# A minibinder for an AsnC family transcriptional regulator

Our target is an AsnC family transcriptional regulator from Gammaproteobacteria.

Target sequence: MKQNTDNLSRTDINILEELQGDSRITVSELAERVSLSDSPCWRRWKKLEQDGYITGYHASLDRKKLGLQVVGFSQVRLSRHHPTDTEKFEDAVNELSWVITCFCIAGDADYIVQIVAYDLDQYYERVSELRKLPSVFSIQSSIGIKEVKNTHRLPI

Starting binder: SLEEEIDNFRGPLRIEVAENPDGPRVVVEADREDGRIDITVRLLNADGDELLEMRMEFEESELKSPRYRPAFNMIDREQRDIQ

This is the structural model for those sequences.
């Protein structure tokens, strides 16, 4: 890993890398791996949390075993682009638990939205719900066929 | 029926369905490539703007289970709603 920020040491980067692999690691195990004693390792770990480099800890779940068999991607165009119109759309999308990603994008569409569902019937109902949100003009929706890669790990 | 045409086509398929000549319409396009079937269903308004597009890809072994039918039903309902 060759990338650093001006505010992080190589040791801090190594701590972040270890935590991305196993966030249940003990401070003693982490300290050994990054060549620190327990006290300075713990202090650096807590500072990374306090400074916002670590935003949280979460379990990684297998969506298919949980019954969420369908993932799809919808590109949304709005009919109006005033800040109040985009804000209303974004607020509405944020309330939808089955939208797991939403980005404002450059290009022909205004947003790309990632939708999860248990089956195709539910997926189509959710696209229809999305179509009816404030200011939505059109949607192009594609269903994910093969999940080739889906990681939360960042290259640091 | 539309479902039958999609289930039985051999070469590239394009079908337009409209209740009124000057109203909204549904356009279905399908093609086969190396054991895969690509189906696109689009809803167009009277001016020709594309309001909704659903893209689906299936293995040919999956065709006997018409997984695309819910998309047709949804888009057909939207066509009636905007007339």
């Amino acid at each position: 890993m060759k990338q650093n920020t001006d505010n992080l040491s190589r040791t801090d980067i190594n701590i972040l890398e270890e935590l991305q692999g196993d966030s249940r690691i003990t401070v003693s195990e982490l300290a050994e791996r990054v060549s620190l004693s327990d006290s300075p390792c713990w202090r650096r770990w807590k500072k990374l949390e306090q400074d916002g480099y670590i935003t949280g800890y979460h379990a990684s779940l297998d969506r298919k075993k949980l019954g969420l068999q369908v993932v799809g991607f919808s590109q949304v165009r709005l009919s109006r682009h005033h800040p109040t119109d985009t804000e209303k759309f974004e607020d509405a999308v944020n309330e939808l638990s089955w939208v797991i990603t939403c980005f404002c994008i450059a290009g022909d569409a205004d947003y790309i939205v990632q939708i999860v569902a248990y089956d195709l019937d539910q997926y189509y109902e959710r696209v229809s719900e999305l179509r009816k949100l404030p200011s939505v003009f059109s949607i192009q929706s594609s269903i994910g066929i093969k999940e080739v890669k889906n990681t939360h790990r960042l290259p640091i | 029926s539309l479902e039958e045409e999609i289930d039985n086509f051999r070469g590239p398929l394009r079908i337009e369905v409209a209740e009124n000549p000057d109203g909204p319409r549904v356009v279905v396009e399908a093609d086969r490539e190396d054991g895969r079937i690509d189906i696109t269903v689009r809803l167009l308004n009277a001016d020709g703007d594309e309001l909704l597009e659903m893209r689906m890809e299936f293995e040919e072994s999956e065709l006997k289970s018409p997984r695309y039918r819910p998309a047709f039903n949804m888009i057909d309902r939207e066509q009636r709603d905007i007339q």

Every structure and binding outcome here comes from computation rather than experiment.

## The binder's second helix and fourth strand

We begin with isoleucine in place of Pro70, in the binder's second helix. Edited this way, the binder is predicted to bind less strongly. Neither version can be placed reliably on the target, so contacts offer no explanation. The starting design remains the reference, our best design so far.

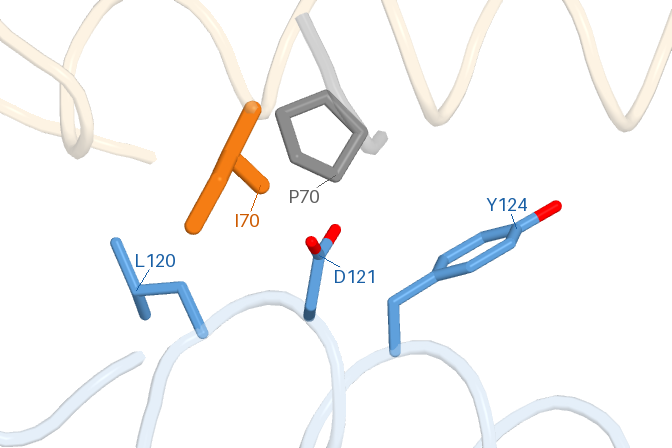
Isoleucine in place of Pro70, with the old side chain gray, the new one orange, and target residues Leu120, Asp121 and Tyr124 blue. Throughout, dashed lines are the polar contacts of just the one model drawn; the text follows the consensus of the predictions, so the two can differ.

Incorporating isoleucine in place of Met56, in the fourth strand, is expected to leave affinity about the same. Both side chains are hydrophobic and similar in size, and the binder's placement stays uncertain. We keep methionine.

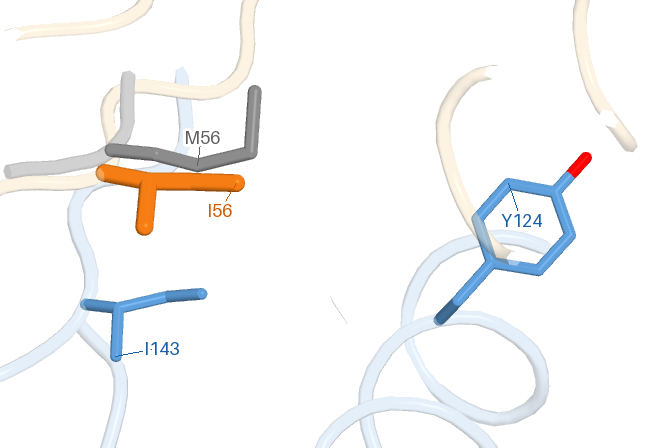
Isoleucine in place of Met56, with target Tyr124 and Ile143.

For this binder, alanine in place of Leu52 together with leucine in place of Glu57 hinders predicted binding. Both edits lie in the fourth strand, but without a dependable model of the complex we can't say what either does. The reference stands.

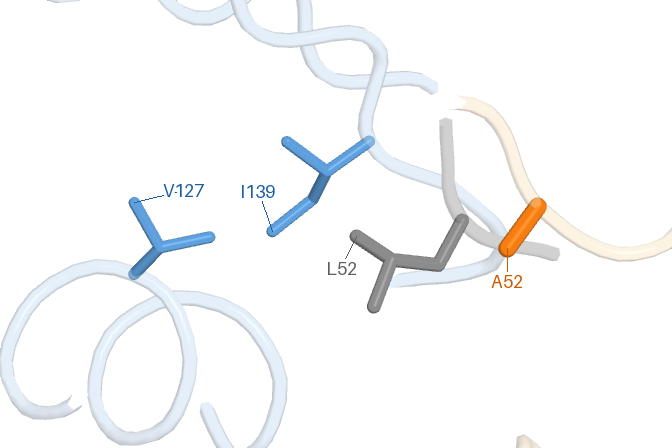
Alanine in place of Leu52, with target Val127 and Ile139.

Now, with phenylalanine in place of Met54 and alanine in place of Met56, modelled binding gets worse. One strand side chain grows while another shrinks, and the binding mode is still unresolved. We can't separate their effects, and we set the pair aside.

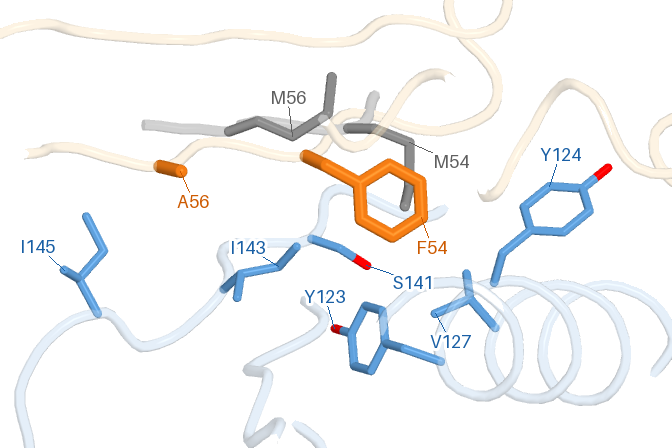
Phenylalanine in place of Met54 and alanine in place of Met56, with target Tyr123, Tyr124, Val127, Ser141, Ile143 and Ile145.

Predicted binding after putting aspartate in place of Leu52 is weaker. Aspartate is charged and generally a poor strand former, which may matter, though we have no trustworthy contacts to check. Leucine stays.

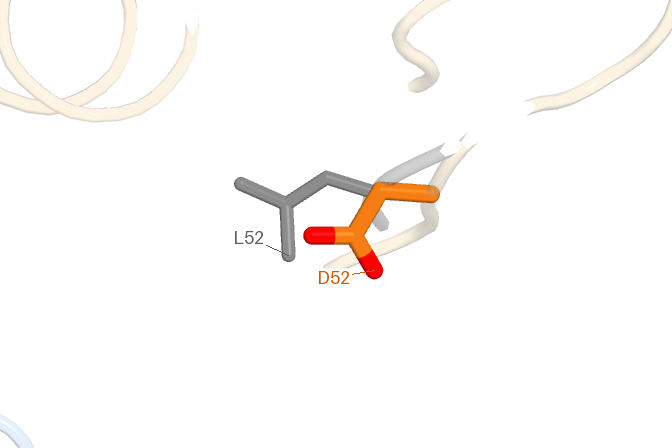
Aspartate in place of Leu52, with the old binder laid onto the new pose and no target residue near enough to draw.

For the mutant with phenylalanine in place of Met54 and methionine in place of Glu78, computed affinity rises, and we have a new reference. The binder now takes up a well-defined position. From the strand, its Phe54 nestles against the target's Tyr123, Tyr124, Val127 and Ser141, while Met78 reaches the same Tyr124 from the second helix.

An aromatic ring and a flexible nonpolar chain plausibly suit this largely hydrophobic patch. But remember that Phe54 also appeared in a losing pair, so neither edit gets the credit alone.

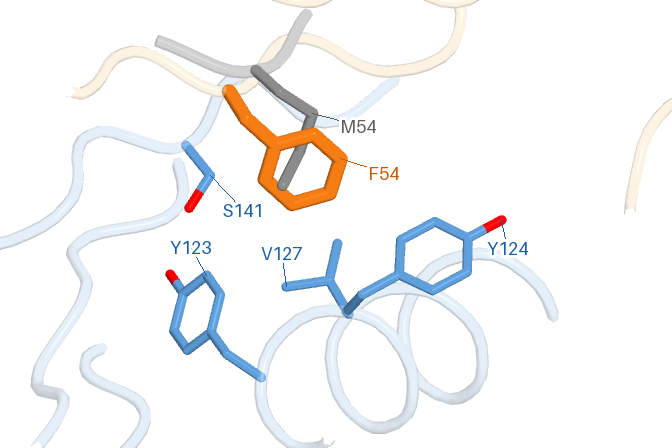
Phenylalanine in place of Met54, with target Tyr123, Tyr124, Val127 and Ser141.

## The loop, the paired strands and the neighboring helix

If we put isoleucine in place of Glu50, in the loop before the fourth strand, the binder is predicted to bind more strongly. Glutamate makes a hydrogen bond to the target's Gln140, whereas isoleucine only grazes that residue and Ser138. Those contacts don't explain the gain, although a beta-branched residue may favor an extended backbone leading into the strand. We carry Ile50 forward.

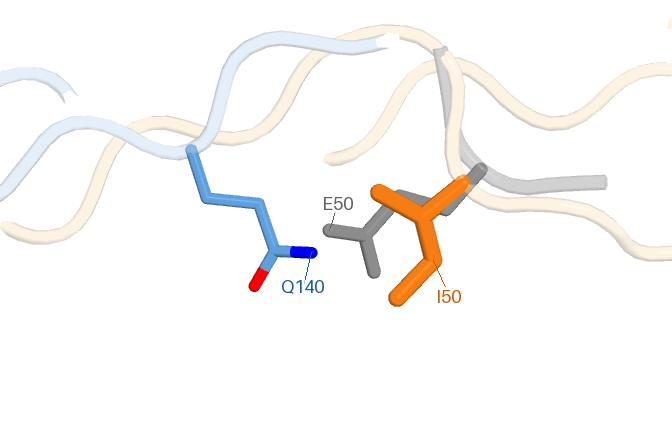
Isoleucine in place of Glu50, with target Gln140.

Incorporating lysine in place of Asn73 and leucine in place of Met74, both in the second helix, reduces predicted affinity. Lysine makes fuller contact with the target's Asp121 than asparagine does. However, methionine spans the target's Leu120 and Tyr124, and the shorter leucine reaches only Tyr124. That lost reach may be the cost, though the edits aren't tested separately. We keep neither.

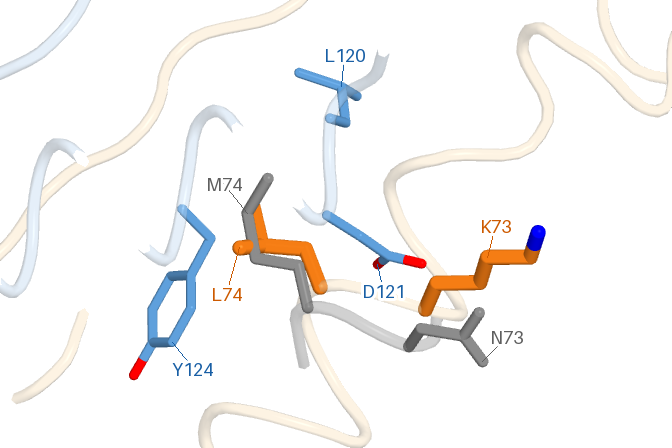
Lysine in place of Asn73 and leucine in place of Met74, with target Leu120, Asp121 and Tyr124.

Back on the strand, valine in place of Leu51 is roughly neutral for predicted binding. The backbone hydrogen bond to the target's Ile139 survives. Leucine's contacts with target Arg131 and Phe137 disappear, and the binder's Leu52 also loses touch with Arg131. Perhaps backbone pairing matters more here than those contacts, and valine is comfortable in a strand. The reference retains Leu51.

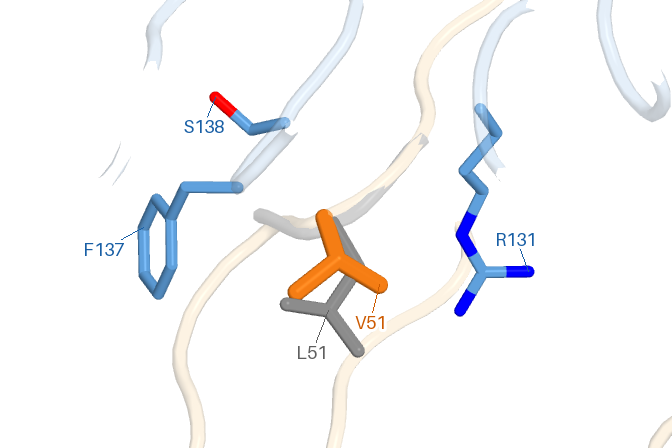
Valine in place of Leu51, with target Arg131, Phe137 and Ser138.

When it comes to glutamate in place of Asp49, modelled binding stays about where it was. Either acidic loop residue rests against the target's Phe137, so the extra length seems to matter little. The binder's Ile50 gains closer contact with target Gln140, without a clear benefit. We stay with Asp49.

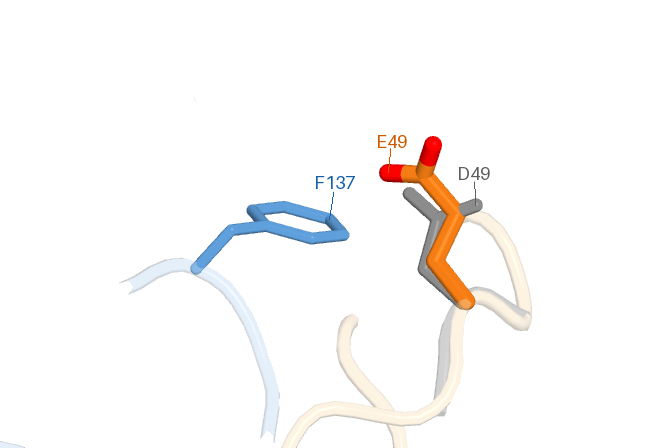
Glutamate in place of Asp49, with target Phe137.

Binding with proline in place of Phe54 and glutamate in place of Arg55 is predicted to be far weaker. In the reference, Phe54 occupies the patch around the target's tyrosines, and the backbone of Arg55 hydrogen bonds to the backbones of target Ser141 and Ile143. The mutant can no longer be positioned with confidence.

Proline removes the aromatic ring, lacks an amide hydrogen and tends to distort strands. That makes it a likely culprit, but the charge reversal next door could contribute. Both edits are dropped.

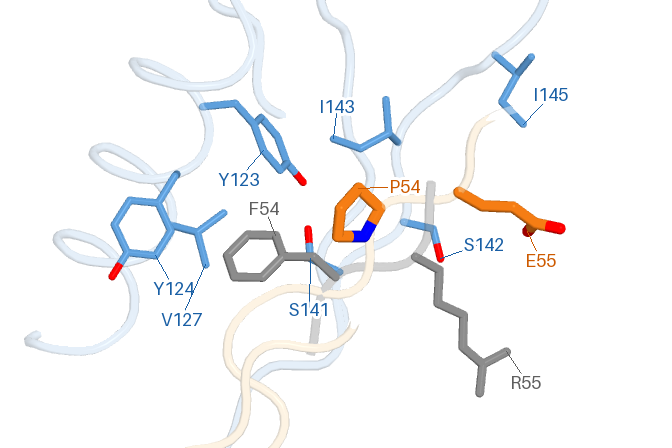
Proline in place of Phe54 and glutamate in place of Arg55, with target Tyr123, Tyr124, Val127, Ser141, Ser142, Ile143 and Ile145.

For the mutant with glycine in place of Leu51 and phenylalanine in place of Glu53, computed affinity falls sharply. Both original residues pair with the target's backbone, Leu51 at Ile139 and Glu53 at Ile139 and Ser141, and Glu53 also lies against target Gln140. Again we lose any reliable placement. Flexible glycine may loosen the strand, or the new ring may fit poorly. The reference is unchanged.

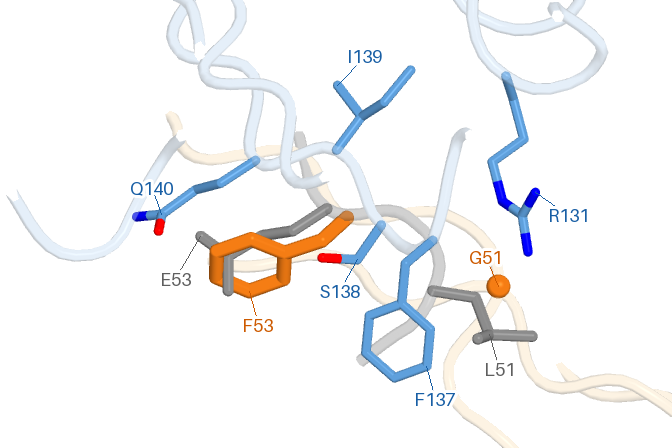
Glycine in place of Leu51 and phenylalanine in place of Glu53, with target Arg131, Phe137, Ser138, Ile139 and Gln140.

## Around the target's helix and along its strand

If the binder carries serine in place of Pro70, it is expected to bind more strongly. Proline simply leans on the target's Leu120. Serine contacts Asp119 and hydrogen bonds to the backbone of Leu120, and the binder's Met56 now meets Leu120 too. Isoleucine here fared worse, albeit in the starting design, so a small side chain able to hydrogen bond may be what suits this spot. Ser70 joins the reference.

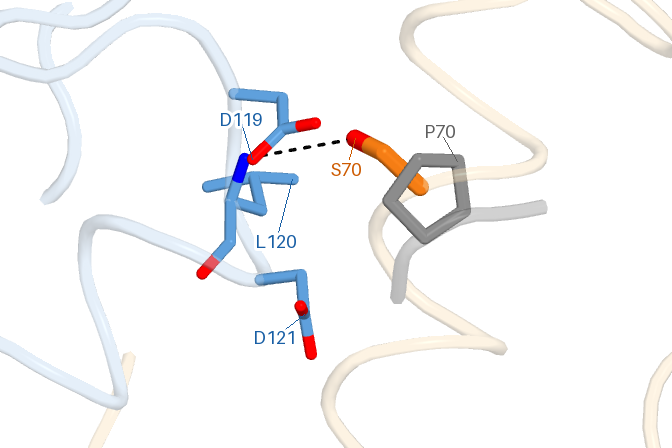
Serine in place of Pro70, with target Asp119, Leu120 and Asp121.

Incorporating glutamine in place of Leu51 and tyrosine in place of Glu53 greatly reduces predicted affinity. Yet the backbone pairing persists, and tyrosine still contacts target Gln140. Glutamine trades leucine's contact with target Phe137 for a hydrogen bond to Arg131.

These changes hardly account for so large a drop, especially since valine gave up Phe137 at no clear cost. Both mutants with an aromatic residue at position 53 do badly, but both also lose the hydrophobic side chain at 51, so the cause stays open. We keep Leu51 and Glu53.

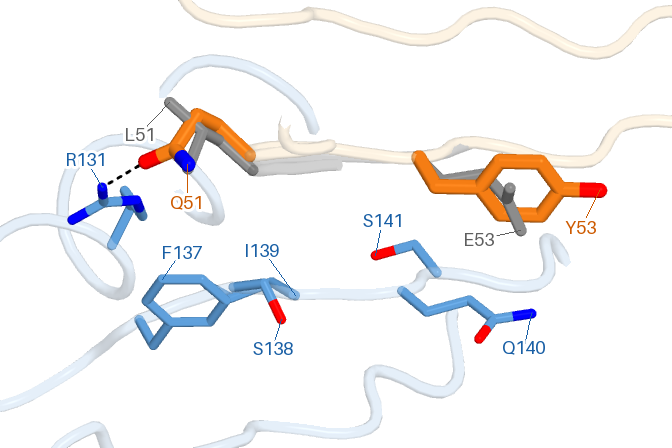
Glutamine in place of Leu51 and tyrosine in place of Glu53, with target Arg131, Phe137, Ser138, Ile139, Gln140 and Ser141.

For this binder, proline in place of Asn73 helps predicted binding, and we carry it forward. Old and new residues both sit against the target's Asp121, so the contacts leave the gain unexplained. Proline often disrupts helices, but here its rigidity might hold the local backbone in a useful shape.

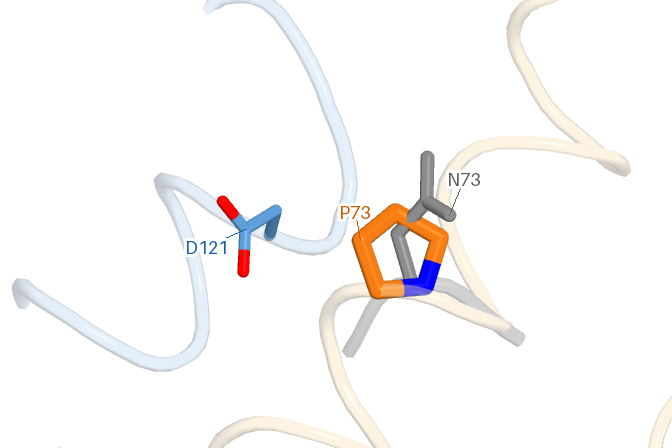
Proline in place of Asn73, with target Asp121.

Now, with glutamate in place of Pro24 and leucine in place of Glu57, modelled binding gets better. Pro24, in the binder's second strand, has no consistent contact with the target, while glutamate just brushes the oppositely charged Arg131. At position 57, both residues touch target Ile145, and leucine is the more natural partner for that nonpolar side chain.

Either edit could be responsible, and Leu57 was part of a losing pair earlier, alongside Ala52. Glu24 and Leu57 enter the reference together.

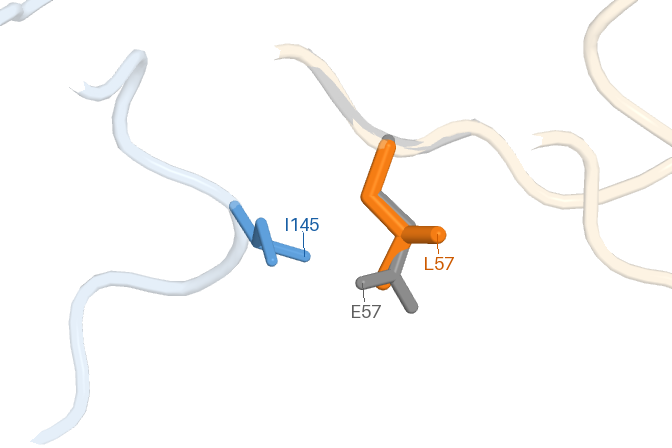
Leucine in place of Glu57, with target Ile145.

Predicted binding after putting phenylalanine in place of Asp81, near the end of the second helix, is far weaker. Aspartate both lies against the target's Tyr124 and hydrogen bonds to it. Phenylalanine cannot make that bond and only skims Tyr124 and Arg131. The binder's Arg77 gains contact with target Asp121, apparently too little to compensate. The tyrosine seems to need a polar partner here, and Asp81 stays.

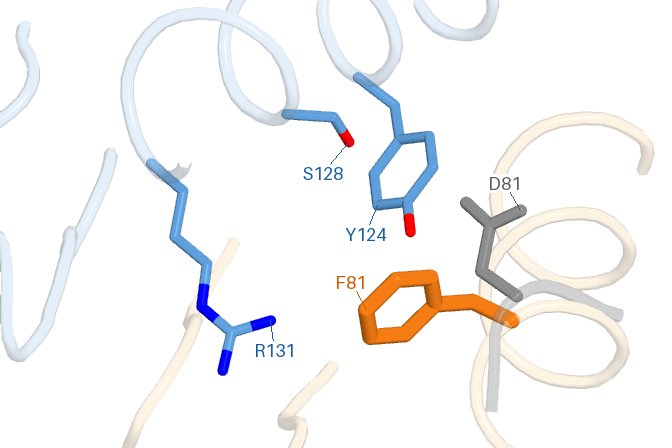
Phenylalanine in place of Asp81, with target Tyr124, Ser128 and Arg131.

## The whole interface

The best design overall is our current reference, which differs from the start by Glu24, Ile50, Phe54, Leu57, Ser70, Pro73 and Met78. It is predicted to bind far better than the starting binder, with a confidently modelled interface.

Its sequence is: SLEEEIDNFRGPLRIEVAENPDGERVVVEADREDGRIDITVRLLNADGDILLEFRMLFEESELKSPRYRSAFPMIDRMQRDIQ

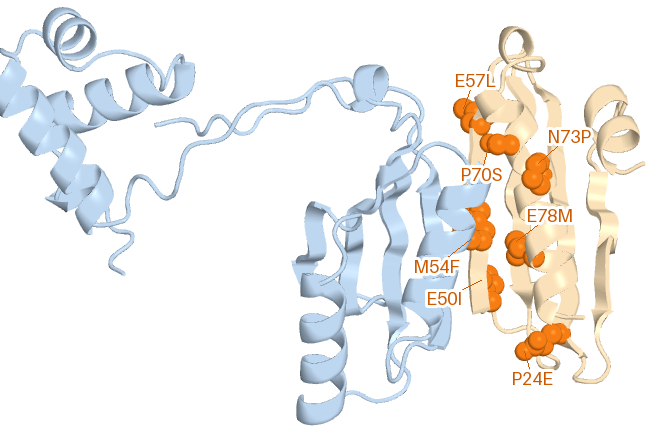
The final complex, with the target pale blue, the binder pale orange and the side chains that differ from the start as orange spheres.

So what does this target want? First, the predictions favor a binder strand that pairs with its own. The backbones of binder Leu51, Glu53 and Arg55 run along target Ile139, Ser141 and Ile143. Hydrophobic side chains surround that pairing. The aromatic Phe54 meets the target's Tyr123, Tyr124 and Val127, while Leu52 covers Ile139, Leu57 covers Ile145, and Met56 and Phe58 reach Leu120. In the binder's preceding loop, isoleucine is preferred to glutamate at position 50, and either acidic residue serves at 49.

Second, they favor a binder helix that combines nonpolar and polar contacts. The long, flexible Met74 and Met78 lie against target Tyr124, and Asp81 hydrogen bonds to it. The small, polar Ser70 bonds to the backbone of target Leu120, and Arg67 to that of target Gly144. The target's Asp121 has the binder's Pro73 beside it and forms a salt bridge with Arg77.

Finally, the predictions argue against a bulky nonpolar ring at binder position 81 and, with no structural explanation, against isoleucine at 70 or aspartate at 52. The remaining warnings come from paired edits: avoid proline at 54 with glutamate at 55, glycine or glutamine at 51 with an aromatic residue at 53, and combinations that shorten Leu52, Met56 or Met74. The favored binder keeps its strand paired, covers the target's hydrophobic side chains and supplies hydrogen bond partners around them.